Designing a minibinder against CcmA

How does a small protein hold on to a surface made largely of β-strands? Strand edges offer backbone groups that need hydrogen-bond partners in register, while the nonpolar side chains beside them need cover, and a binder has to serve both at once. That is the problem posed by CcmA, a bacterial cell shape protein.

Target sequence: MFGNQNKEEKTEQPVNGGNTVNILGEGTSIEGDVKTDSDIRIDGNIKGTIDSQAKIVVGKSGKIEGDISCINADISGTITGELRVQEMLFLKSSAVIEGDITAIKLVVEAGAQFNGNCQMGTKEVRQSNESGSGKKEKQQGNASLKKEAS

Starting binder: SGKYEQENDIIVRDPDTGRSTNVEIEVEVEDDEFEREVEWDEHENDELELEFELEKDKNGRKKLVIDMVLTMNGKKAKMKFFRPYEDDDDN

Computed backbone of the complex, before any changes:
Amino acid sequence: MFGNQNKEEKTEQPVNGGNTVNILGEGTSIEGDVKTDSDIRIDGNIKGTIDSQAKIVVGKSGKIEGDISCINADISGTITGELRVQEMLFLKSSAVIEGDITAIKLVVEAGAQFNGNCQMGTKEVRQSNESGSGKKEKQQGNASLKKEAS
Amino acid sequence: SGKYEQENDIIVRDPDTGRSTNVEIEVEVEDDEFEREVEWDEHENDELELEFELEKDKNGRKKLVIDMVLTMNGKKAKMKFFRPYEDDDDN
């Protein structure tokens, strides 16, 4: 017998063999920092920092004040502060966000509200001299553009 | 110089039907002027309204405000983006 790596953790398989979702219920309040490697659903109140190496889901009753970092996020509740999402940020119809967001892709359901600074994708804030590479003012369909006020 | 480029690639979804519309907004700011290009996947009966405002505070700091309202089947997605930009050193 080679002492293969076959006997990994013979003591009860890791408790996360099925990767359970962490859930903070509606009656829960936390002041402080939350850090997890797993998905987390938040239906309660958090003041502080949340850092997930996976997905964060904020339910309609969820309220977060502070900074959030994750890979993907689905937001139905209220967030005040900074939200840094590495890939996709999905704002559901009841979402209300005030503050700054960063994401590669932003999906917004009709009804959602966002007020603040938004940085998306890798094309944001290019200090290059290729200023003419964008598309023209080519609009199709029923779009209304209003003049800037200066 | 005070030139920079910003793109927003936004997918707007109707929660009732699951239908989506993609809106791309590109804005270039150069020397207190800006140009904008808007491209979106139009569908019948959808409306997109965009307002672009150049705001500045008392310190001369400028930001571009983009107010987007997309109407899908009578429901509105309302988003207001703030884009700070610096005046260049073009004295």

At the start, binder strand 1 pairs with the target from L106 to A110, and strand 6 pairs with it from G111 to G116. Each mutant is made from the best design so far and compared with it, and all changes are in the binder. Structures and outcomes alike come from computation, with nothing measured at the bench.

1. What does P84V do, freeing the backbone of strand 6 from a proline ring? Prediction: affinity is essentially unchanged. The proline only grazes target N117, and the valine only grazes target Q119. The binder settles differently, with its K3 against target S128, but position 84 stays marginal and the change is not kept.

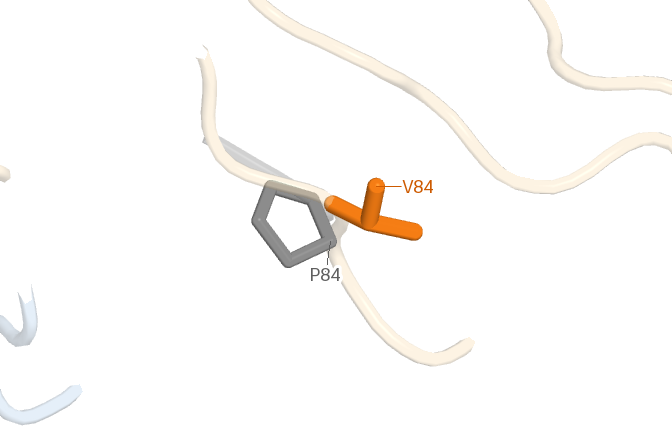
P84V, with no target residue near enough to draw; in all close-ups the old side chain is gray, the new one orange and the target blue. These views use one predicted model apiece and draw its polar contacts as dashes; the text goes by what most predictions agree on, which may be fewer bonds.

2. What about V12Y, an aromatic ring in strand 1? Prediction: the mutant is less likely to bind, by the model. The valine makes only light contact with target V108, and with tyrosine no reliable complex emerges. Position 12 lies between two binder residues that pair with the target backbone, so a bulky ring may disturb that pairing. Valine stays.

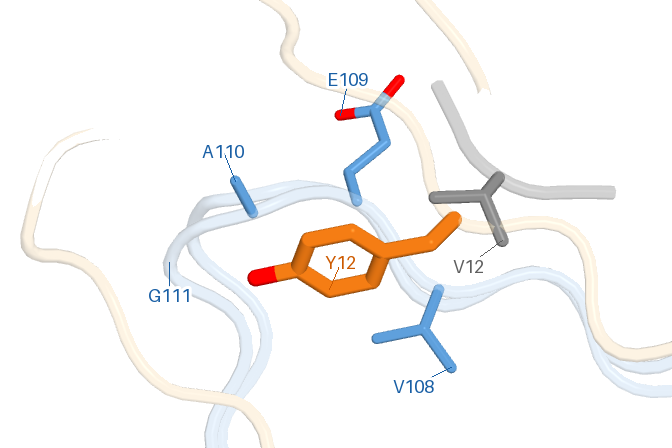
V12Y beside target V108, E109, A110 and G111.

3. Suppose F34P in strand 3 comes with K78S in strand 6? Prediction: the pair scores below the best design so far and is dropped. Binder F34 brushes target E148, and K78 brushes target A112 to F114; the mutant cannot be placed with confidence. Proline lacks a backbone NH and often disrupts strands, but either change could be responsible.

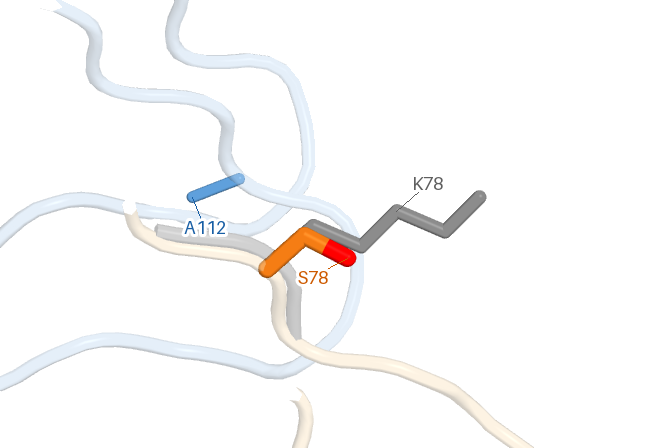
K78S next to target A112.

4. How does R83N fare, trading a long cation in strand 6 for a short amide? Prediction: the modelled interaction gets stronger, and the change is carried forward. Arginine just reaches target N117, while asparagine, in a shifted complex, lies lightly against both N117 and C118. A compact polar group may fit better beside this strand, though such faint contacts explain little.

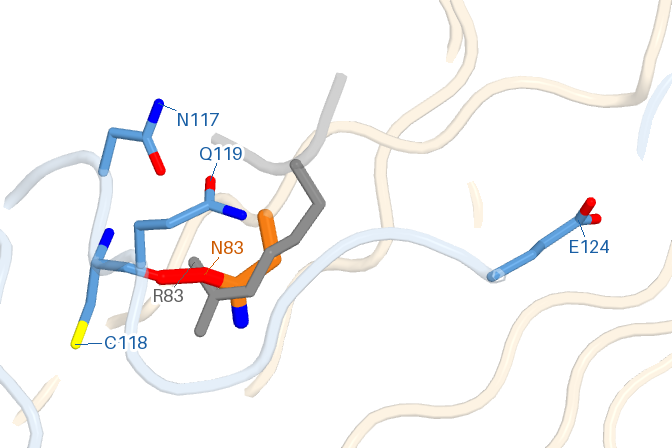
R83N among target N117, C118, Q119 and E124.

5. What follows from F34L and F82R, which remove two aromatic rings? Prediction: the mutant is expected to bind far more tightly, and it becomes the best design so far. Position 34 has no lasting target contact before or after. Binder F82 rests on target G116 and N117; arginine keeps the packing and backbone bond with G116 and adds a hydrogen bond to target N115. Binder I10 also gains target V108 as the complex adjusts. Arginine plausibly suits these polar neighbours, but neither change is tested alone.

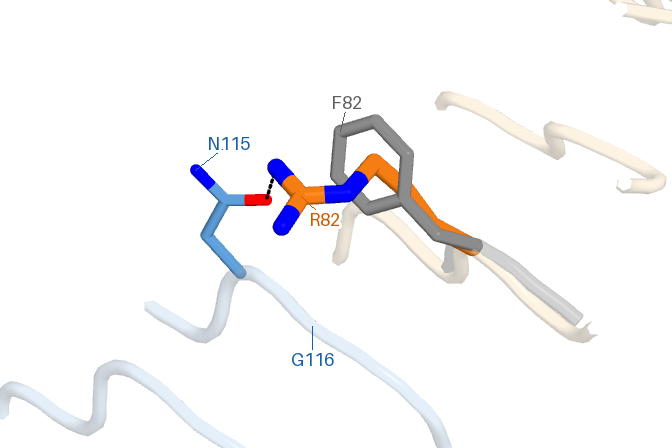
F82R with target N115 and G116.

6. Now take E28M in strand 2 with A77Q in strand 6: what happens? Prediction: the mutant is much less likely to bind, by the model, and is discarded. Binder E28 has no regular partner on the target, whereas A77 sits close to the turn from target V108 to A112. No dependable arrangement is found for the mutant. Glutamine may crowd that turn, although E28M could contribute.

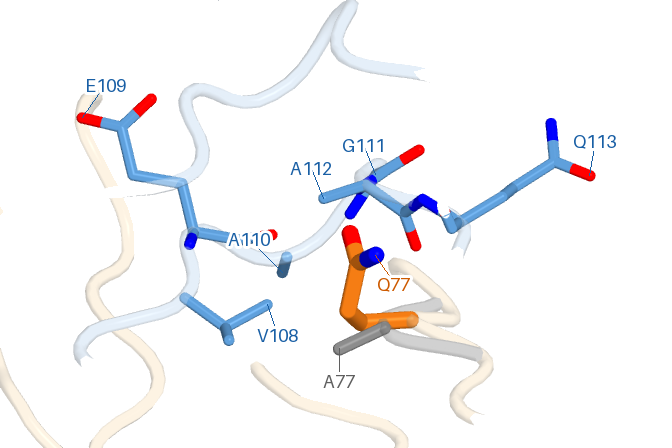
A77Q against the target stretch from V108 to Q113.

7. Does H43Y, in a binder loop, make a difference? Prediction: it scores about level with the best design so far. Neither ring holds a contact with the target. The binder moves, and its R13 leaves target E109 at no evident cost. Histidine is retained.

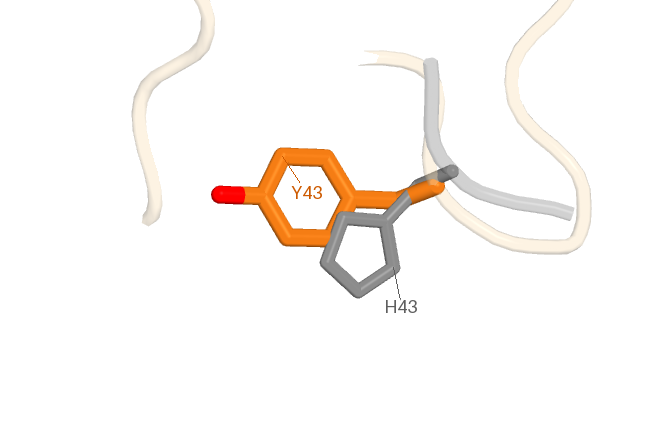
H43Y, with no target residue close enough to appear.

8. What of E35D in strand 3 together with N83K? Prediction: the modelled interaction gets much weaker, so both are set aside. Neither acid at 35 engages the target. In the best design so far, binder N83 hydrogen-bonds to the backbone of target C118; lysine merely skims N117 and C118. Binder I10 also loses target V108, and binder M79 loses target L91. The missing amide bond is a plausible cause, though the pair cannot prove it.

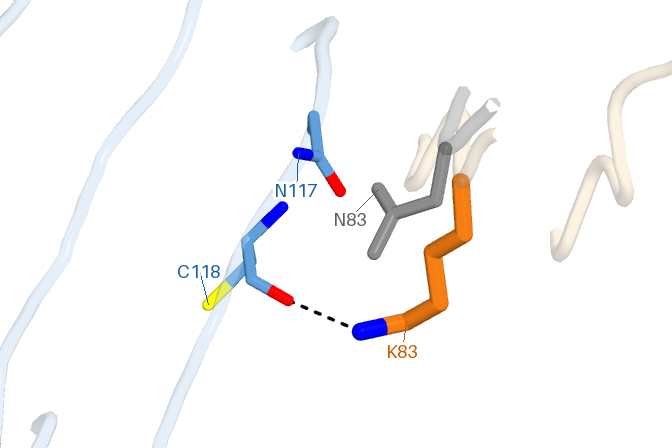
N83K near target N117 and C118.

9. How is V38W, a large ring on strand 3, received? Prediction: affinity hardly moves. Valine has no consistent target contact here, and tryptophan only brushes target Q139 in a shifted complex. The added surface apparently finds little to bury itself against, and valine remains.

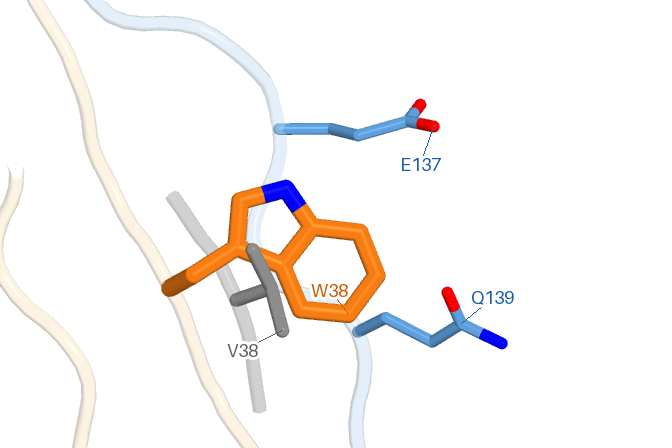
V38W with target E137 and Q139.

10. What happens when K80E reverses a charge in strand 6? Prediction: the mutant is expected to bind more weakly, and lysine is kept. Both residues pair with the backbone of target F114 and G116 and lie against N115. In the new arrangement binder N83 gains a hydrogen bond to target N117, while binder M79 slips off target L91. That lost packing may matter, but the contacts at 80 itself do not explain the result.

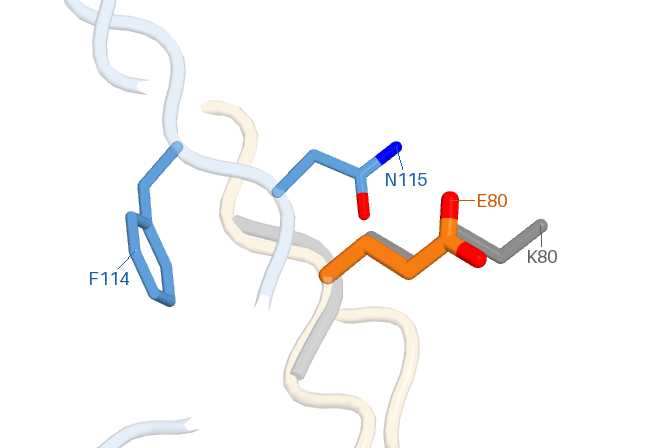
K80E alongside target F114 and N115.

11. And if E35D is paired with E24Q in strand 2? Prediction: affinity is about the same, and neither change is adopted. The complex shifts, but neither position has a stable target contact in either form. Since E35D is tolerated here, N83K becomes the likelier cause of the loss in mutant 8.

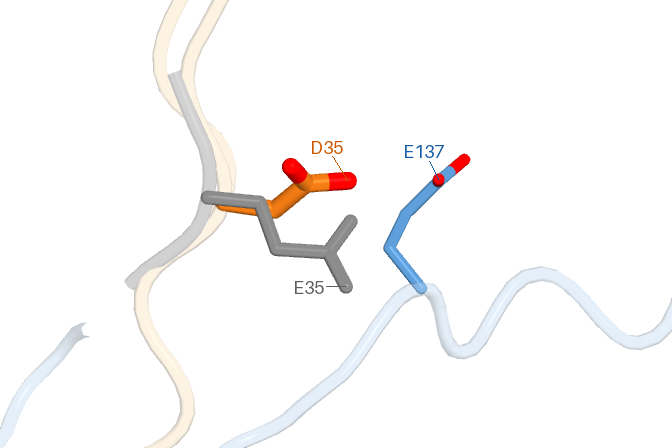
E35D near target E137.

12. What does N8M bring, making a strand 1 side chain nonpolar? Prediction: the mutant is about as likely to bind, by the model. Methionine lies on target M120 just as asparagine does and finds no new partner. Meanwhile binder I10 loses target V108 and binder M79 loses target L91. Nonpolar character alone seems insufficient, and the change is left behind.

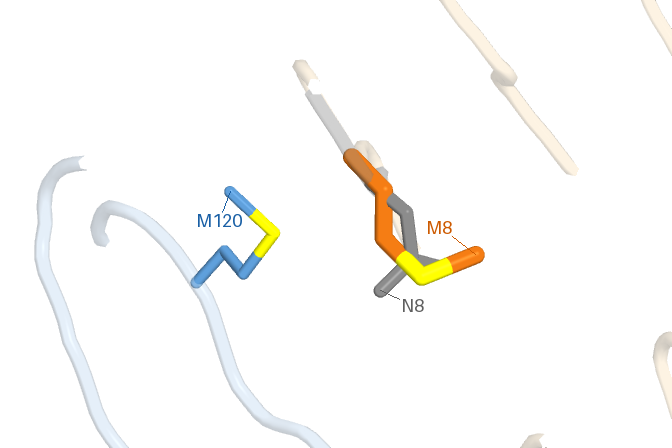
N8M against target M120.

13. Where does E35W lead, replacing an acid with the largest ring? Prediction: it scores far below the best design so far and is rejected. The glutamate has no settled contact with the target, yet the tryptophan mutant yields no trustworthy complex. The indole might obstruct the target's polar tail, but the contacts offer no explanation.

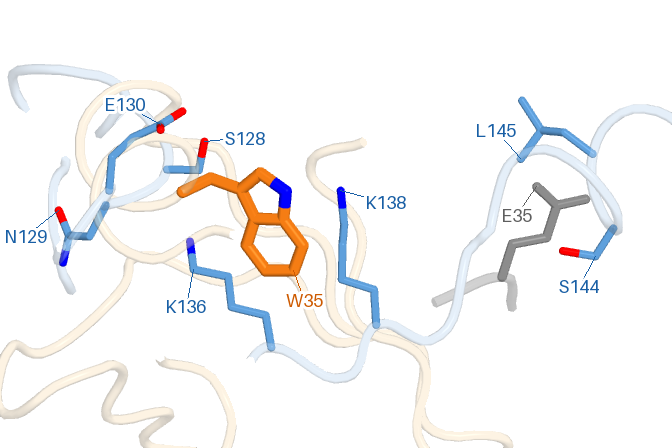
E35W with target residues including K136, K138, S144 and L145.

14. What if two side chains shrink, with P15A in a loop and A77G in strand 6? Prediction: affinity is far lower, and the pair is not kept. Binder P15 nestles against target S93 and E109, whereas alanine scarcely reaches E109. Binder A77 lightly touches target V108 through A112, and glycine retains only G111 and A112. Both changes remove surface and loosen the backbone, so either or both may account for the loss.

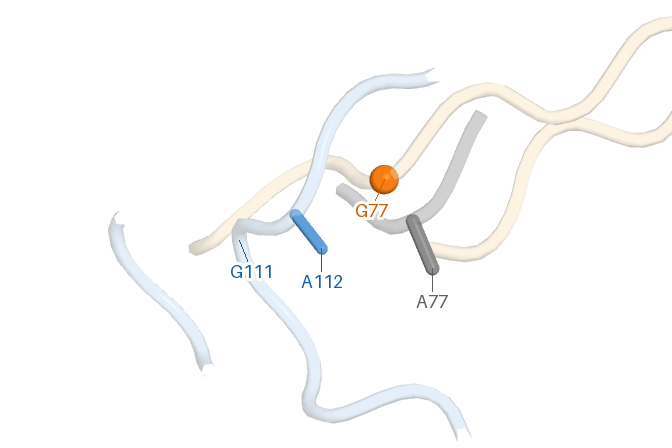
A77G beside target G111 and A112.

15. How does a different ring, E35F, behave? Prediction: the modelled interaction is about as strong as before. Where glutamate holds no contact, phenylalanine just grazes target Q139 as the complex shifts. Position 35 thus accepts an acid or a phenyl ring, suggesting that the trouble with tryptophan is its particular size or shape. Glutamate stays.

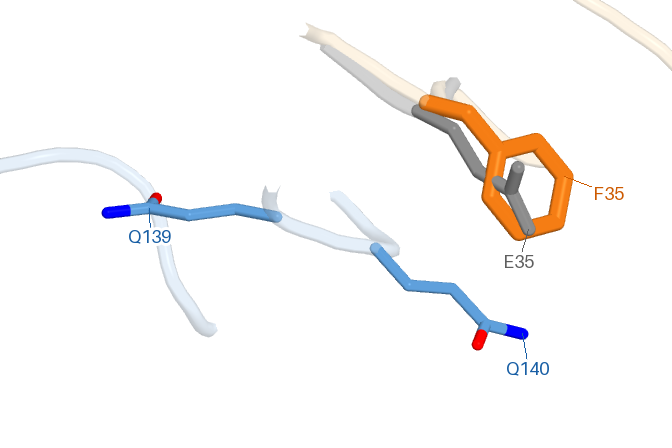
E35F with target Q139 and Q140.

16. What do two arginines in strand 6, K80R and N83R, do? Prediction: the mutant is expected to bind much more weakly and goes no further. Position 80 keeps its backbone bond to target F114 but loses the one to G116, along with its packing on N115. Position 83 exchanges its bond to target C118 for glancing contacts from N117 to M120. Binder I10 leaves target L106 and V108, and binder M79 leaves target L91. The blame cannot be divided, though the result agrees with mutant 4 in favoring asparagine at 83.

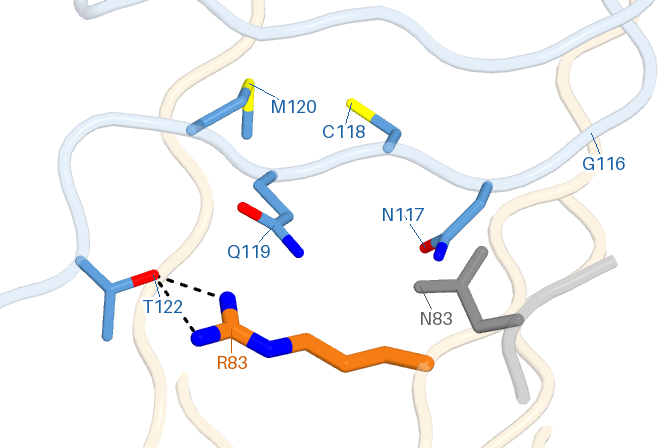
N83R along target G116 to M120, with T122 also drawn.

17. What comes of N8F, an aromatic ring on strand 1? Prediction: affinity is higher, and this is now the best design so far. Asparagine contacts only target M120, while phenylalanine covers both C118 and M120. With the binder repositioned, its Q6 hydrogen-bonds to the backbone of target M120 and its V38 meets target L145, although I10 loses target V108. A broad, flat ring seems to span these sulfur-containing residues in a way that methionine does not.

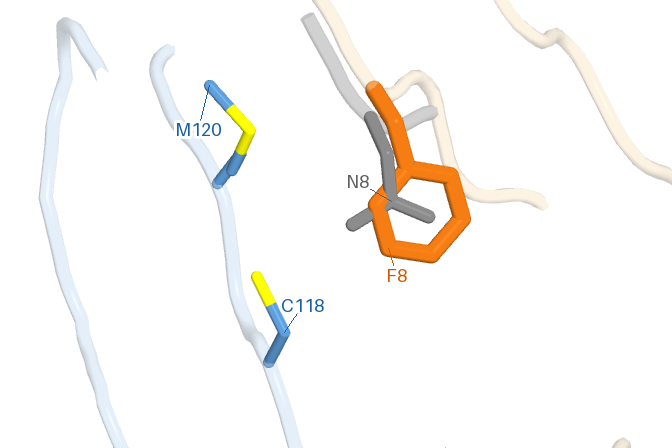
N8F against target C118 and M120.

18. Does E53N, removing a charge from strand 4, matter? Prediction: the mutant scores much the same and is not adopted. Glutamate brushes target N142, and asparagine extends that light touch to A143 and S144. Elsewhere binder E35 gains packing and a hydrogen bond with target K136, while binder R82 loses its bond to target N115. These differences may cancel, or may each be small.

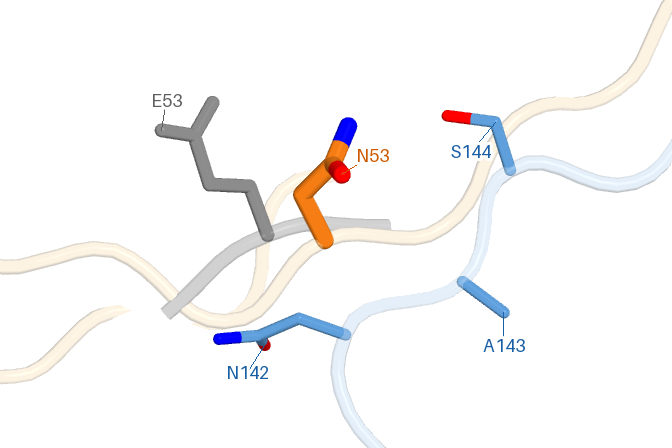
E53N beside target N142, A143 and S144.

The best design overall is mutant 17, carrying N8F, F34L, F82R and R83N. It scores far above the start, and its interface is modelled with confidence.

Final binder: SGKYEQEFDIIVRDPDTGRSTNVEIEVEVEDDELEREVEWDEHENDELELEFELEKDKNGRKKLVIDMVLTMNGKKAKMKFRNPYEDDDDN

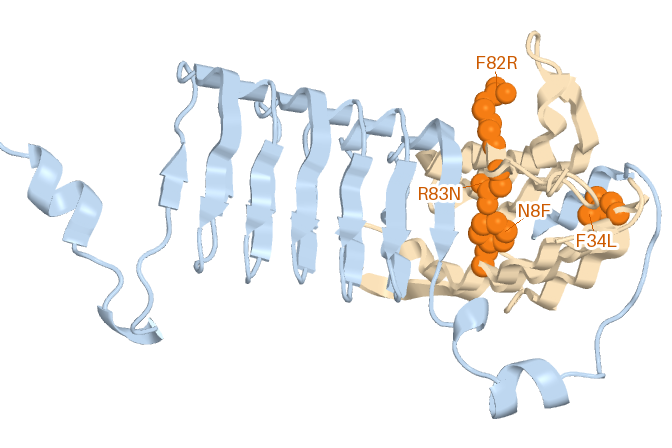
The final complex, with the target pale blue, the binder pale orange and the side chains that differ from the start as orange spheres.

So what does this target want? The predictions favor backbone pairing first: binder I11 and R13 with target L106 to A110, and binder K76, K78, K80 and R82 with target G111 to G116. Binder strands 3 and 4 add pairing along the target's tail, from G141 to S150. Nonpolar cover comes from binder I10 on target L106, M79 on target L91, V108 and F114, and F81 on target F114 and C118.

Among the side chains tried, the predictions favor an aromatic ring at binder position 8, over target C118 and M120, and a short amide at 83, able to bond to the C118 backbone. They support arginine at 82 with leucine at 34 as a pair, and keeping V12, K80 and, on evidence from paired changes, P15 and A77. They argue against tyrosine at 12, tryptophan at 35, glutamate at 80 and long cations at 83, while the changes tried at 38, 43, 53 and 84 offer no predicted gain.